# Antibody Fv variants against a cyanobacterial helix-turn-helix domain protein

The target, a helix-turn-helix domain protein from Cyanobacteriota: MTKKQSKEAESPLKILRERLNLTQEELARQCRIPLRTYVRWETGEATPRPTIPQVKALCRELGVSIEDLPDEFGPMQVSAKDNPRSQSDDV

The starting Fv: VH: EVQLVQSGAEVKKPGSSVKVSCKASGGSIININVSWVRQAPGQGLEWMGAIFAYRDLTNYAQKFQGRVTITADESTSTAYMELSSLRSEDTAVYYCARLDLLYAALKYWGQGTLVTVSS VL: NFMLTQPHSVSESPGKTVTISCTRSSGSITDSSVQWYQQRPGSAPTTVIYENSKRLSGVPDRFSGSIDSSSNSASLTISGLKTEDEADYYCQSYNKSTTALIFGGGTKLTVL

A model of the two together, with the target as the first chain:
Amino acid sequence: MTKKQSKEAESPLKILRERLNLTQEELARQCRIPLRTYVRWETGEATPRPTIPQVKALCRELGVSIEDLPDEFGPMQVSAKDNPRSQSDDV
Amino acid sequence: EVQLVQSGAEVKKPGSSVKVSCKASGGSIININVSWVRQAPGQGLEWMGAIFAYRDLTNYAQKFQGRVTITADESTSTAYMELSSLRSEDTAVYYCARLDLLYAALKYWGQGTLVTVSS
Amino acid sequence: NFMLTQPHSVSESPGKTVTISCTRSSGSITDSSVQWYQQRPGSAPTTVIYENSKRLSGVPDRFSGSIDSSSNSASLTISGLKTEDEADYYCQSYNKSTTALIFGGGTKLTVL
């Protein structure tokens, strides 16, 4: 039985986390984000709504400035009408 | 914005080592990804390695594995690149630059440090 | 590691448009973002384009970047050439498997 290869846009947040050898649990804990919430942000199952302290912690833990923190945390959607730069959903 | 200021030019003999510093201002060196790039006279840019000190992560280009050591000191907000067993081919300008890890892009470069290796 | 090949030099008159190519030798140009750096004589490089086509803050909009997957290349286009654009230009990409930054060989732009 041949296993089907999945194709999906990479989550920018997942890319950053994995390049730093961090688990979802470690990053969520350091940023004071509930693990289930973090996982849903990374998969695109929920629209990210981080608090300001959580944004600051994400920047610190990932080594990026606020301007370079990804606008979308989950996998990219390419055809969203009026798609905002910073979010995966609606404007 | 974090700014990067490097140590002054150095003249070294073959077989010795050099340690170039890169001081961050406007922020702490441990909170950024710092990359080291060199440029021999009349030649192009060559990536040497990087450090993200907050996570104690270092990464070296294969060409320099075993000769290069990249470190950071939080108390002085300074990154260091040390290159050992110097040869005349190591004569170059050495740059530090901030690495944007998501795009693997260098932003905000230090001014460069000329290292001359001659007998 | 793959190679990024750039023309050694290009030249063009003030006011005209020049395009500098950056061709990837193996794997796809779309596998990783492409950056472009400008280096004036005697100076450190500065970042002009990142993420294929985004200009760093303060870079004039006459600088643009693009990707062409059919030729497996990236391009830097400079319109309305000015004499201060005379510099060396480097493309750069990332090798995911070796975690290395890869630079092109550089292109000397002369504005005649």
């Amino acid at each position: 039985m041949t296993k089907k290869q999945s194709k999906e846009a990479e989550s920018p947040l997942k890319i950053l986390r994995e390049r730093l050898n961090l688990t979802q649990e470690e990053l969520a804990r350091q940023c004071r984000i509930p693990l289930r919430t973090y996982v849903r942000w990374e998969t695109g199952e929920a629209t990210p709504r981080p608090t300001i302290p959580q944004v600051k912690a994400l920047c610190r833990e990932l080594g990026v400035s606020i301007e370079d923190l990804p606008d979308e945390f989950g996998p990219m959607q390419v055809s969203a009408k009026d798609n905002p730069r910073s979010q995966s959903d609606d404007v | 914005e974090v700014q990067l200021v490097q140590s002054g030019a150095e003249v070294k003999k073959p077989g010795s080592s050099v340690k170039v510093s890169c001081k961050a201002s406007g922020g702490s060196i441990i909170n950024i990804n710092v990359s080291w790039v060199r440029q021999a006279p009349g030649q192009g840019l060559e990536w040497m390695g990087a450090i993200f000190a907050y996570r104690d992560l270092t990464n070296y280009a294969q060409k320099f594995q075993g000769r290069v050591t990249i470190t950071a000191d939080e108390s002085t907000s300074t990154a260091y690149m040390e290159l050992s067993s110097l040869r005349s081919e190591d004569t170059a300008v050495y740059y530090c630059a901030r690495l944007d890890l998501l795009y693997a892009a260098l932003k905000y470069w230090g001014q460069g440090t000329l290292v001359t290796v001659s007998s | 590691n793959f190679m990024l090949t750039q023309p050694h030099s290009v030249s063009e008159s003030p006011g005209k448009t020049v395009t500098i190519s950056c061709t990837r030798s193996s794997g796809s140009i779309t596998d990783s973002s492409v950056q472009w750096y400008q280096q004036r004589p005697g100076s450190a490089p500065t970042t002009v384009i990142y993420e294929n086509s985004k200009r760093l803050s303060g870079v004039p909009d006459r600088f643009s970047g693009s990707i062409d997957s059919s030729s497996n290349s990236a391009s830097l286009t400079i319109s309305g050439l000015k004499t201060e654009d005379e510099a060396d230009y480097y493309c750069q990409s990332y090798n995911k498997s070796t975690t290395a930054l890869i630079f092109g060989g550089g292109t000397k732009l002369t504005v005649l």

The site includes a largely nonpolar helical patch (P12, I15, L16, R19, L20) and a stretch from R60 to P70 containing the acidic E61 and D68. Binder residues are marked HC (heavy chain) or LC (light chain), and unmarked residues are the target's. Numbering is sequential along each chain. Initially, CDR-H3 covers the patch, CDR-H2 spans L20, L22 and R60 to G63, and CDR-L3 meets R19.

All structures and binding effects are computed, not measured. Each variant is compared with the parent sequence, the best design up to that point.

## 1. HC positions 54 and 104

The swaps are Y to R at HC position 54 (CDR-H2) and A to M at HC position 104 (CDR-H3). The tyrosine lies against R60 and E61, hydrogen-bonding to E61, while the alanine grazes R19.

The result is a predicted gain, and both swaps are carried forward. In a shifted pose, HC M104 rests on R19, LC Y94 hydrogen-bonds to R19, and HC R55 bonds to the L20 backbone. HC R54 bonds to the R60 backbone despite their like charges. Better enclosure of R19 may contribute, although neither swap is tested alone.

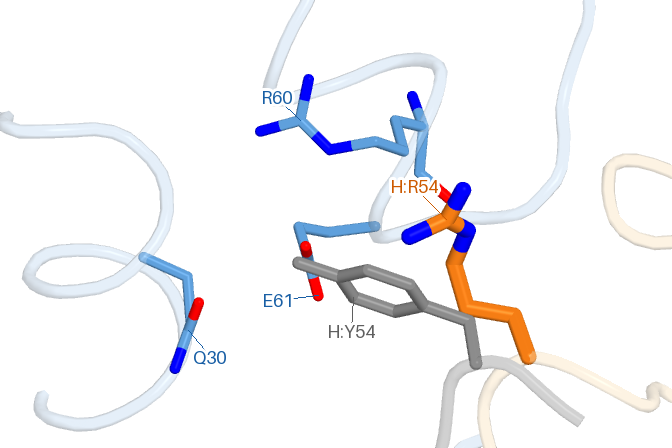
Y to R at HC position 54 near Q30, R60 and E61, with the old side chain gray, the new orange and target residues blue. The close-ups each come from a single predicted structure, whose polar contacts are dashed; the text goes by what most predictions agree on, which may be fewer bonds.

## 2. HC positions 57 and 98

This variant combines L to Y at HC position 57 (CDR-H2) with R to N at HC position 98 (CDR-H3). The leucine contacts L20, and the arginine brushes V64, S65 and D68.

Predicted binding is weaker. The pose moves, HC Y57 only skims R19 and N21, and HC N98 has no stable partner. Reduced L20 contact or the removal of positive charge near D68 could be responsible.

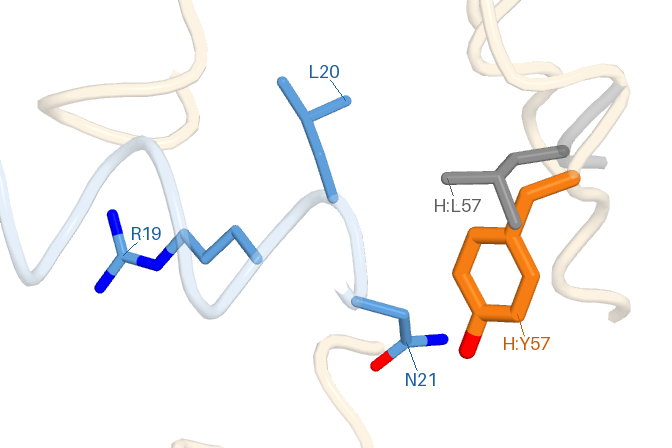
L to Y at HC position 57, with R19, L20 and N21.

## 3. HC positions 57 and 101

L to A at HC position 57 accompanies L to T at HC position 101 (CDR-H3). Both leucines touch L20, and HC L101 also meets L16 and R19, hydrogen-bonding to R19 through its backbone.

The variant scores below the parent sequence. The backbone bond survives a change in pose, but neither smaller residue replaces the leucine packing, probably leaving the nonpolar patch less covered.

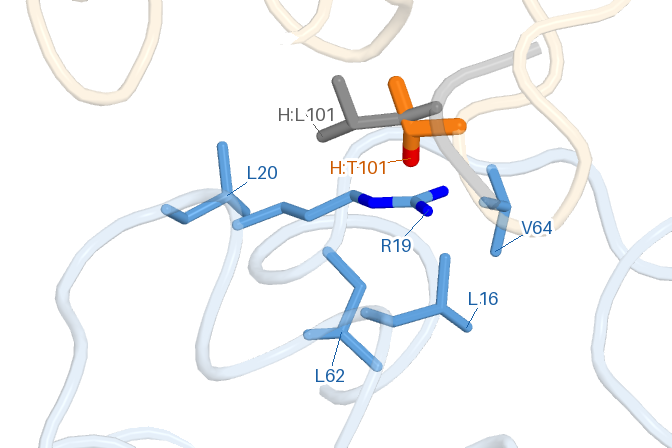
L to T at HC position 101, with L16, R19 and L20.

## 4. HC positions 52 and 55

CDR-H2 receives F to R at HC position 52 and R to D at HC position 55. The phenylalanine sits on L20 and G63, while the arginine contacts L20 and L22 and bonds to the L20 backbone.

Predicted affinity falls sharply. No reliable pose emerges, so contacts cannot explain the loss. Plausibly, burying a charge beside L20 is costly, or aspartate is repelled by nearby glutamates.

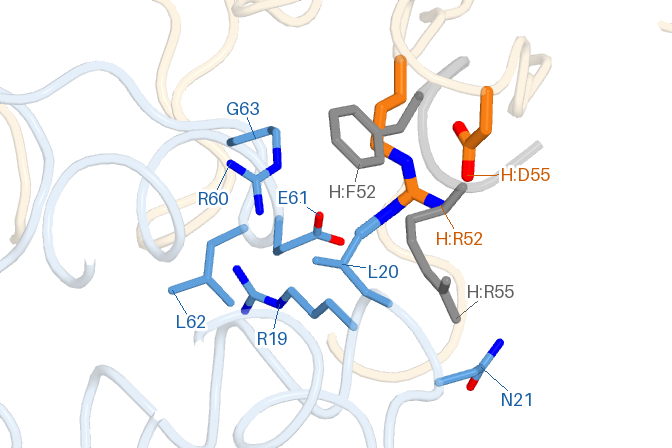
F to R at HC position 52 and R to D at HC position 55, with L20, E61 and G63.

## 5. HC position 104 and LC position 94

Here M to L at HC position 104 joins Y to M at LC position 94 (CDR-L3). Both original residues lean on R19, and the tyrosine also hydrogen-bonds to it.

The pair is computed to be unfavorable. HC L104 still reaches R19 in the altered pose, but LC M94 makes no lasting contact, suggesting that the tyrosine's ring and hydroxyl matter.

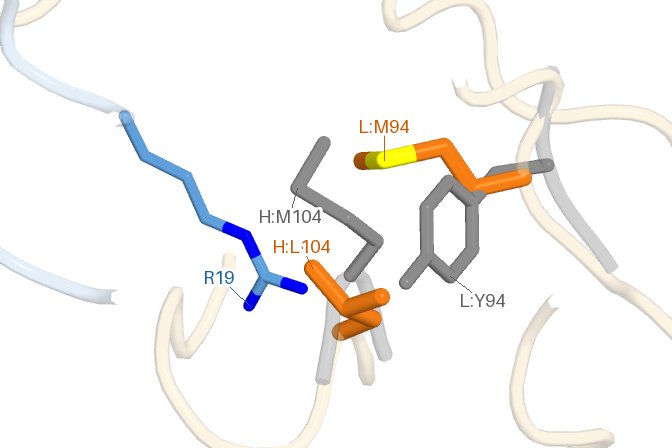
M to L at HC position 104 and Y to M at LC position 94, beside R19.

## 6. HC positions 98 and 102

The CDR-H3 swaps are R to N at HC position 98 and L to I at HC position 102. The arginine lightly touches V64, S65 and D68. The leucine covers P12, I15 and L16, and its backbone bonds to R19.

A predicted loss follows. The pose shifts, and HC I102 trades P12 and I15 for P70, while HC N98 is disengaged. The asparagine also appears in variant 2, which casts suspicion on it without isolating its effect.

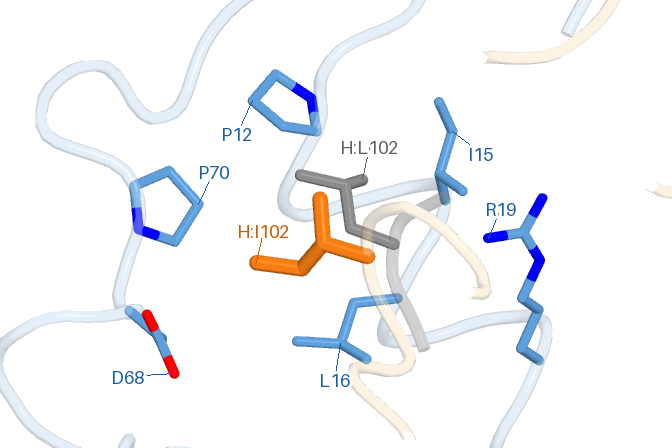
L to I at HC position 102, with P12, I15, L16 and P70.

## 7. HC positions 31 and 100

N to S at HC position 31 (CDR-H1) is paired with D to L at HC position 100 (CDR-H3). The asparagine grazes R60, G63 and V64. The aspartate has no steady partner, although it lies near D68 in the starting design.

Predicted affinity rises, and both swaps enter the parent sequence. HC S31 stays peripheral, while HC L100 settles against D68. Removing a negative charge near that acidic residue is a plausible explanation.

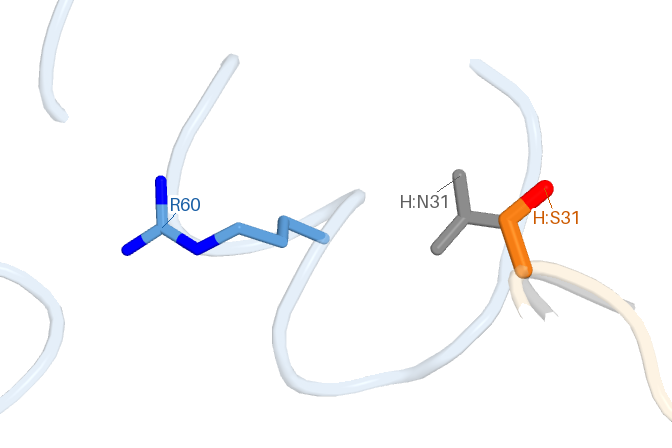
N to S at HC position 31, near R60.

## 8. HC positions 33 and 54

This variant carries N to H at HC position 33 (CDR-H1) and R to Y at HC position 54. The asparagine just reaches G63. The arginine contacts R60 and E61, forming a salt bridge with E61 but sitting near R60's positive charge.

Predicted binding is much stronger, and this becomes the parent sequence. HC H33 lies on G63 and hydrogen-bonds to the L62 backbone, HC Y54 bonds to both R60 and E61, and HC F52 adds contact with E61 and L62. These bonds and relief of charge repulsion probably outweigh the loosening of HC R55 from L20 and HC L100 from D68.

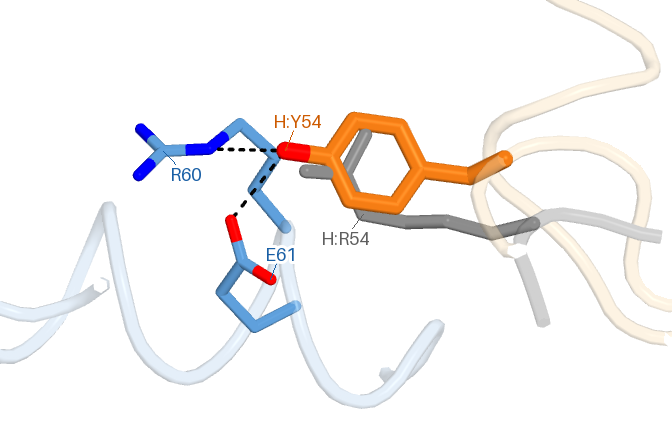
R to Y at HC position 54, with R60 and E61.

## 9. HC position 57 and LC position 52

The swaps are L to K at HC position 57 and N to D at LC position 52 (CDR-L2). The leucine now only brushes L20, and the asparagine has no regular target contact.

Predicted binding is essentially unchanged, so the parent sequence stays. HC K57 rests on L20, perhaps using its aliphatic stem in place of leucine, and LC D52 remains unengaged.

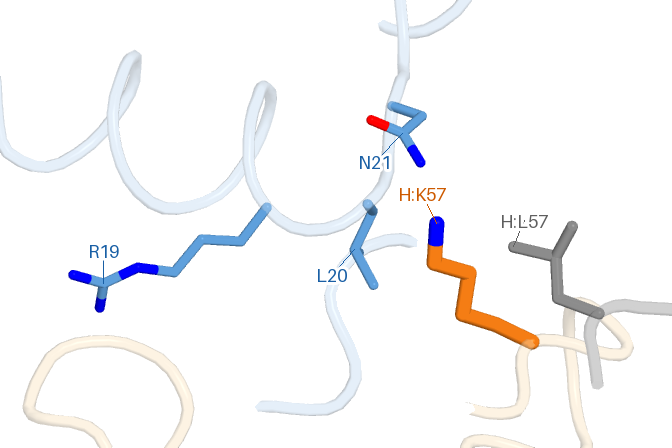
L to K at HC position 57, with R19, L20 and N21.

## 10. HC positions 100 and 101

L to K at HC position 100 comes with L to Y at HC position 101. The first leucine skims D68, and the second fits against L16, R19 and L20.

The variant scores far below the parent sequence. HC K100 forms a salt bridge with D68 and HC Y101 adds V64, but the pose moves. HC R98 loses the bridge it makes to D68 in the parent, and HC L102 leaves P12 and I15. The ring may be too bulky, and the lysine may compete for D68.

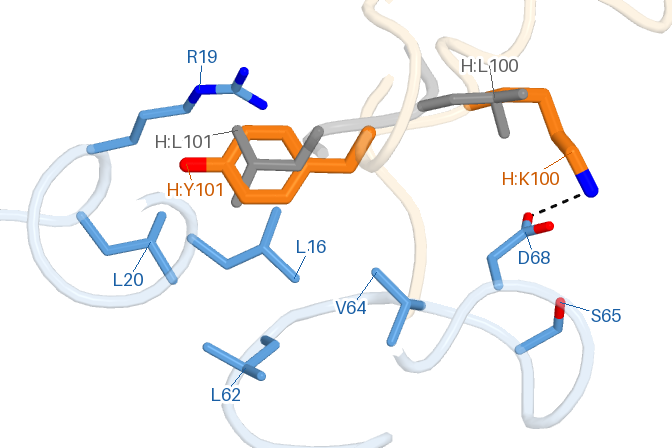
L to K at HC position 100 and L to Y at HC position 101, with L16, V64 and D68.

## 11. HC positions 54 and 55

Y to E at HC position 54 is combined with R to Y at HC position 55. The tyrosine hydrogen-bonds to R60 and E61, while the arginine touches L22 and forms salt bridges with E26 and E61.

The predicted loss is large. HC Y55 contacts L20 and L22 and bonds to E61, but both salt bridges disappear, and HC E54 sits close to E61. The loop's charge probably no longer suits this acidic surface.

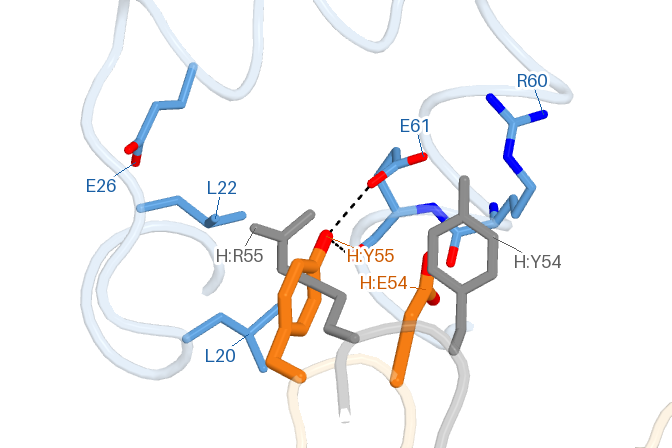
Y to E at HC position 54 and R to Y at HC position 55, with E26, R60 and E61.

## 12. HC positions 102 and 103

CDR-H3 takes L to V at HC position 102 and Y to Q at HC position 103. The leucine spans P12, I15, L16 and P70, and the tyrosine grazes R19 and D68.

The pair is computed to be about neutral and is not kept. HC V102 contacts L16 and D68 and retains the backbone bond to R19. A new hydrogen bond from HC Q103 to D68 may offset reduced nonpolar packing and the lost HC R98 salt bridge.

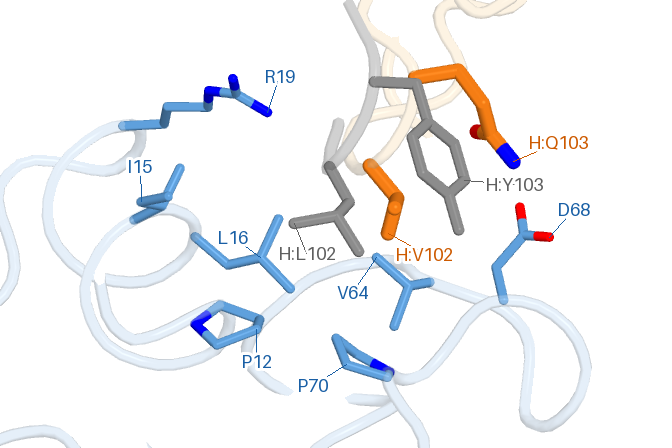
L to V at HC position 102 and Y to Q at HC position 103, with L16, R19 and D68.

## 13. HC positions 101 and 104

The swaps are L to Q at HC position 101 and M to D at HC position 104. The leucine covers L16, R19 and L20, and the methionine flanks R19.

Predicted affinity falls steeply. In a displaced pose, HC Q101 lacks the L20 contact and backbone bond to R19, HC D104 hardly reaches R19, and HC L102 leaves I15 and L16. This patch appears to prefer nonpolar packing, even over a charge opposite to R19's.

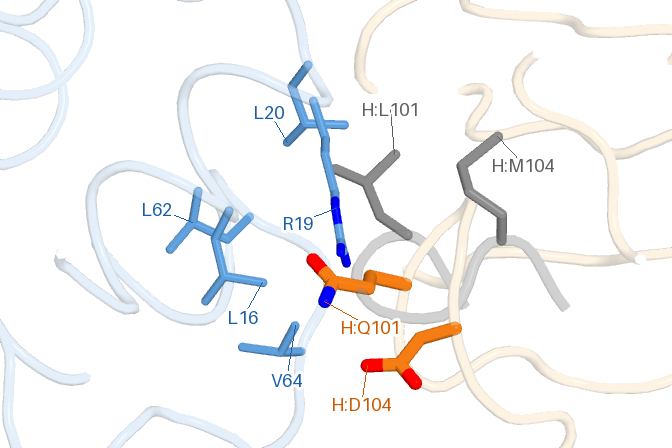
L to Q at HC position 101 and M to D at HC position 104, with L16, R19 and L20.

## 14. HC positions 101 and 102

L to V at HC position 101 accompanies L to Y at HC position 102. Together, these leucines cover the helical patch and P70.

The variant scores about level with the parent sequence, which is retained. HC V101 gives up L16 and L20, but HC Y102 keeps the leucine's partners, and both backbone bonds to R19 persist. That preserved anchoring may explain the tolerance.

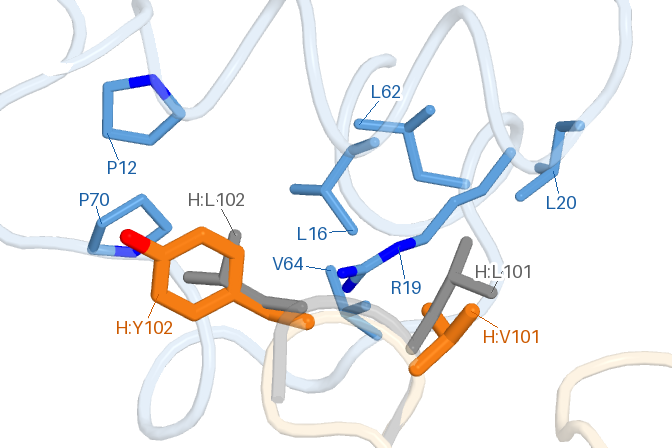
L to V at HC position 101 and L to Y at HC position 102, with P12, L16, R19 and L20.

## 15. HC position 103 and LC position 94

This variant pairs Y to M at HC position 103 with Y to R at LC position 94. HC Y103 lightly touches R19 and D68, while LC Y94 lies against R19 and hydrogen-bonds to it.

Predicted binding weakens. HC M103 stays marginal, LC R94 contacts R19 and bonds to its backbone, and HC F52 loses L20. Placing two arginines together may carry an electrostatic cost.

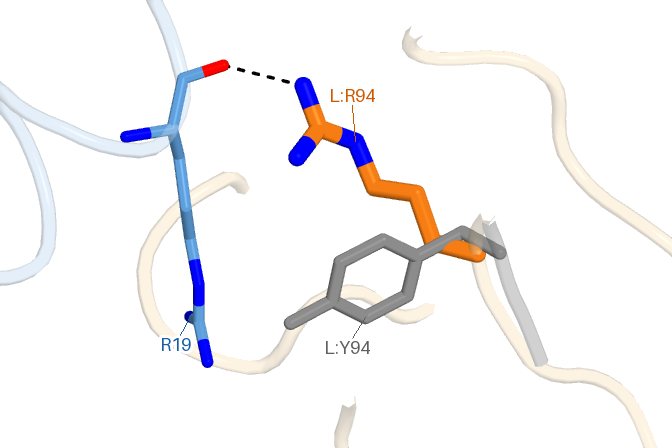
Y to R at LC position 94 beside R19, with the old binder overlaid on the new pose.

## Best design and target preferences

Variant 8 ranks highest, with far stronger predicted binding than the start and a confidently modelled interface. It differs from the start by HC S31, H33, L100 and M104, with HC position 54 back at tyrosine.

Its sequence: VH: EVQLVQSGAEVKKPGSSVKVSCKASGGSIISIHVSWVRQAPGQGLEWMGAIFAYRDLTNYAQKFQGRVTITADESTSTAYMELSSLRSEDTAVYYCARLLLLYMALKYWGQGTLVTVSS VL: NFMLTQPHSVSESPGKTVTISCTRSSGSITDSSVQWYQQRPGSAPTTVIYENSKRLSGVPDRFSGSIDSSSNSASLTISGLKTEDEADYYCQSYNKSTTALIFGGGTKLTVL

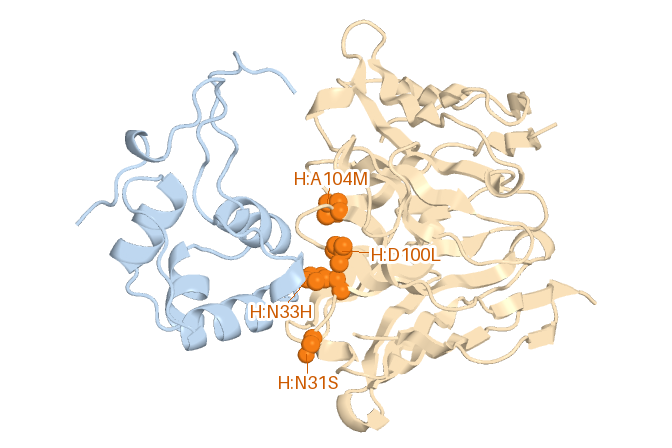
The final complex, with the target pale blue, the binder pale orange and side chains that differ from the start as orange spheres.

Because all swaps come in pairs, preferences at single positions are inferences. On the helical patch, the predictions favor nonpolar side chains at HC positions 101 and 102, with both backbones bonded to R19. Leucine suits both, although valine at either, or tyrosine at HC position 102, is tolerated in particular pairings. HC M104 and LC Y94 complete the enclosure of R19.

Along R60 to G63, the predictions favor rings: HC F52 for packing, and HC H33 and Y54 for hydrogen bonds. HC R55 supplies positive charge for E26 and E61, as HC R98 does for D68, with an uncharged residue preferred at HC position 100. The changes to avoid are those accompanying predicted losses: charge at HC position 52, acids at HC positions 54, 55 or 104, polar or bulky residues at HC position 101, and replacement of HC R98 or LC Y94.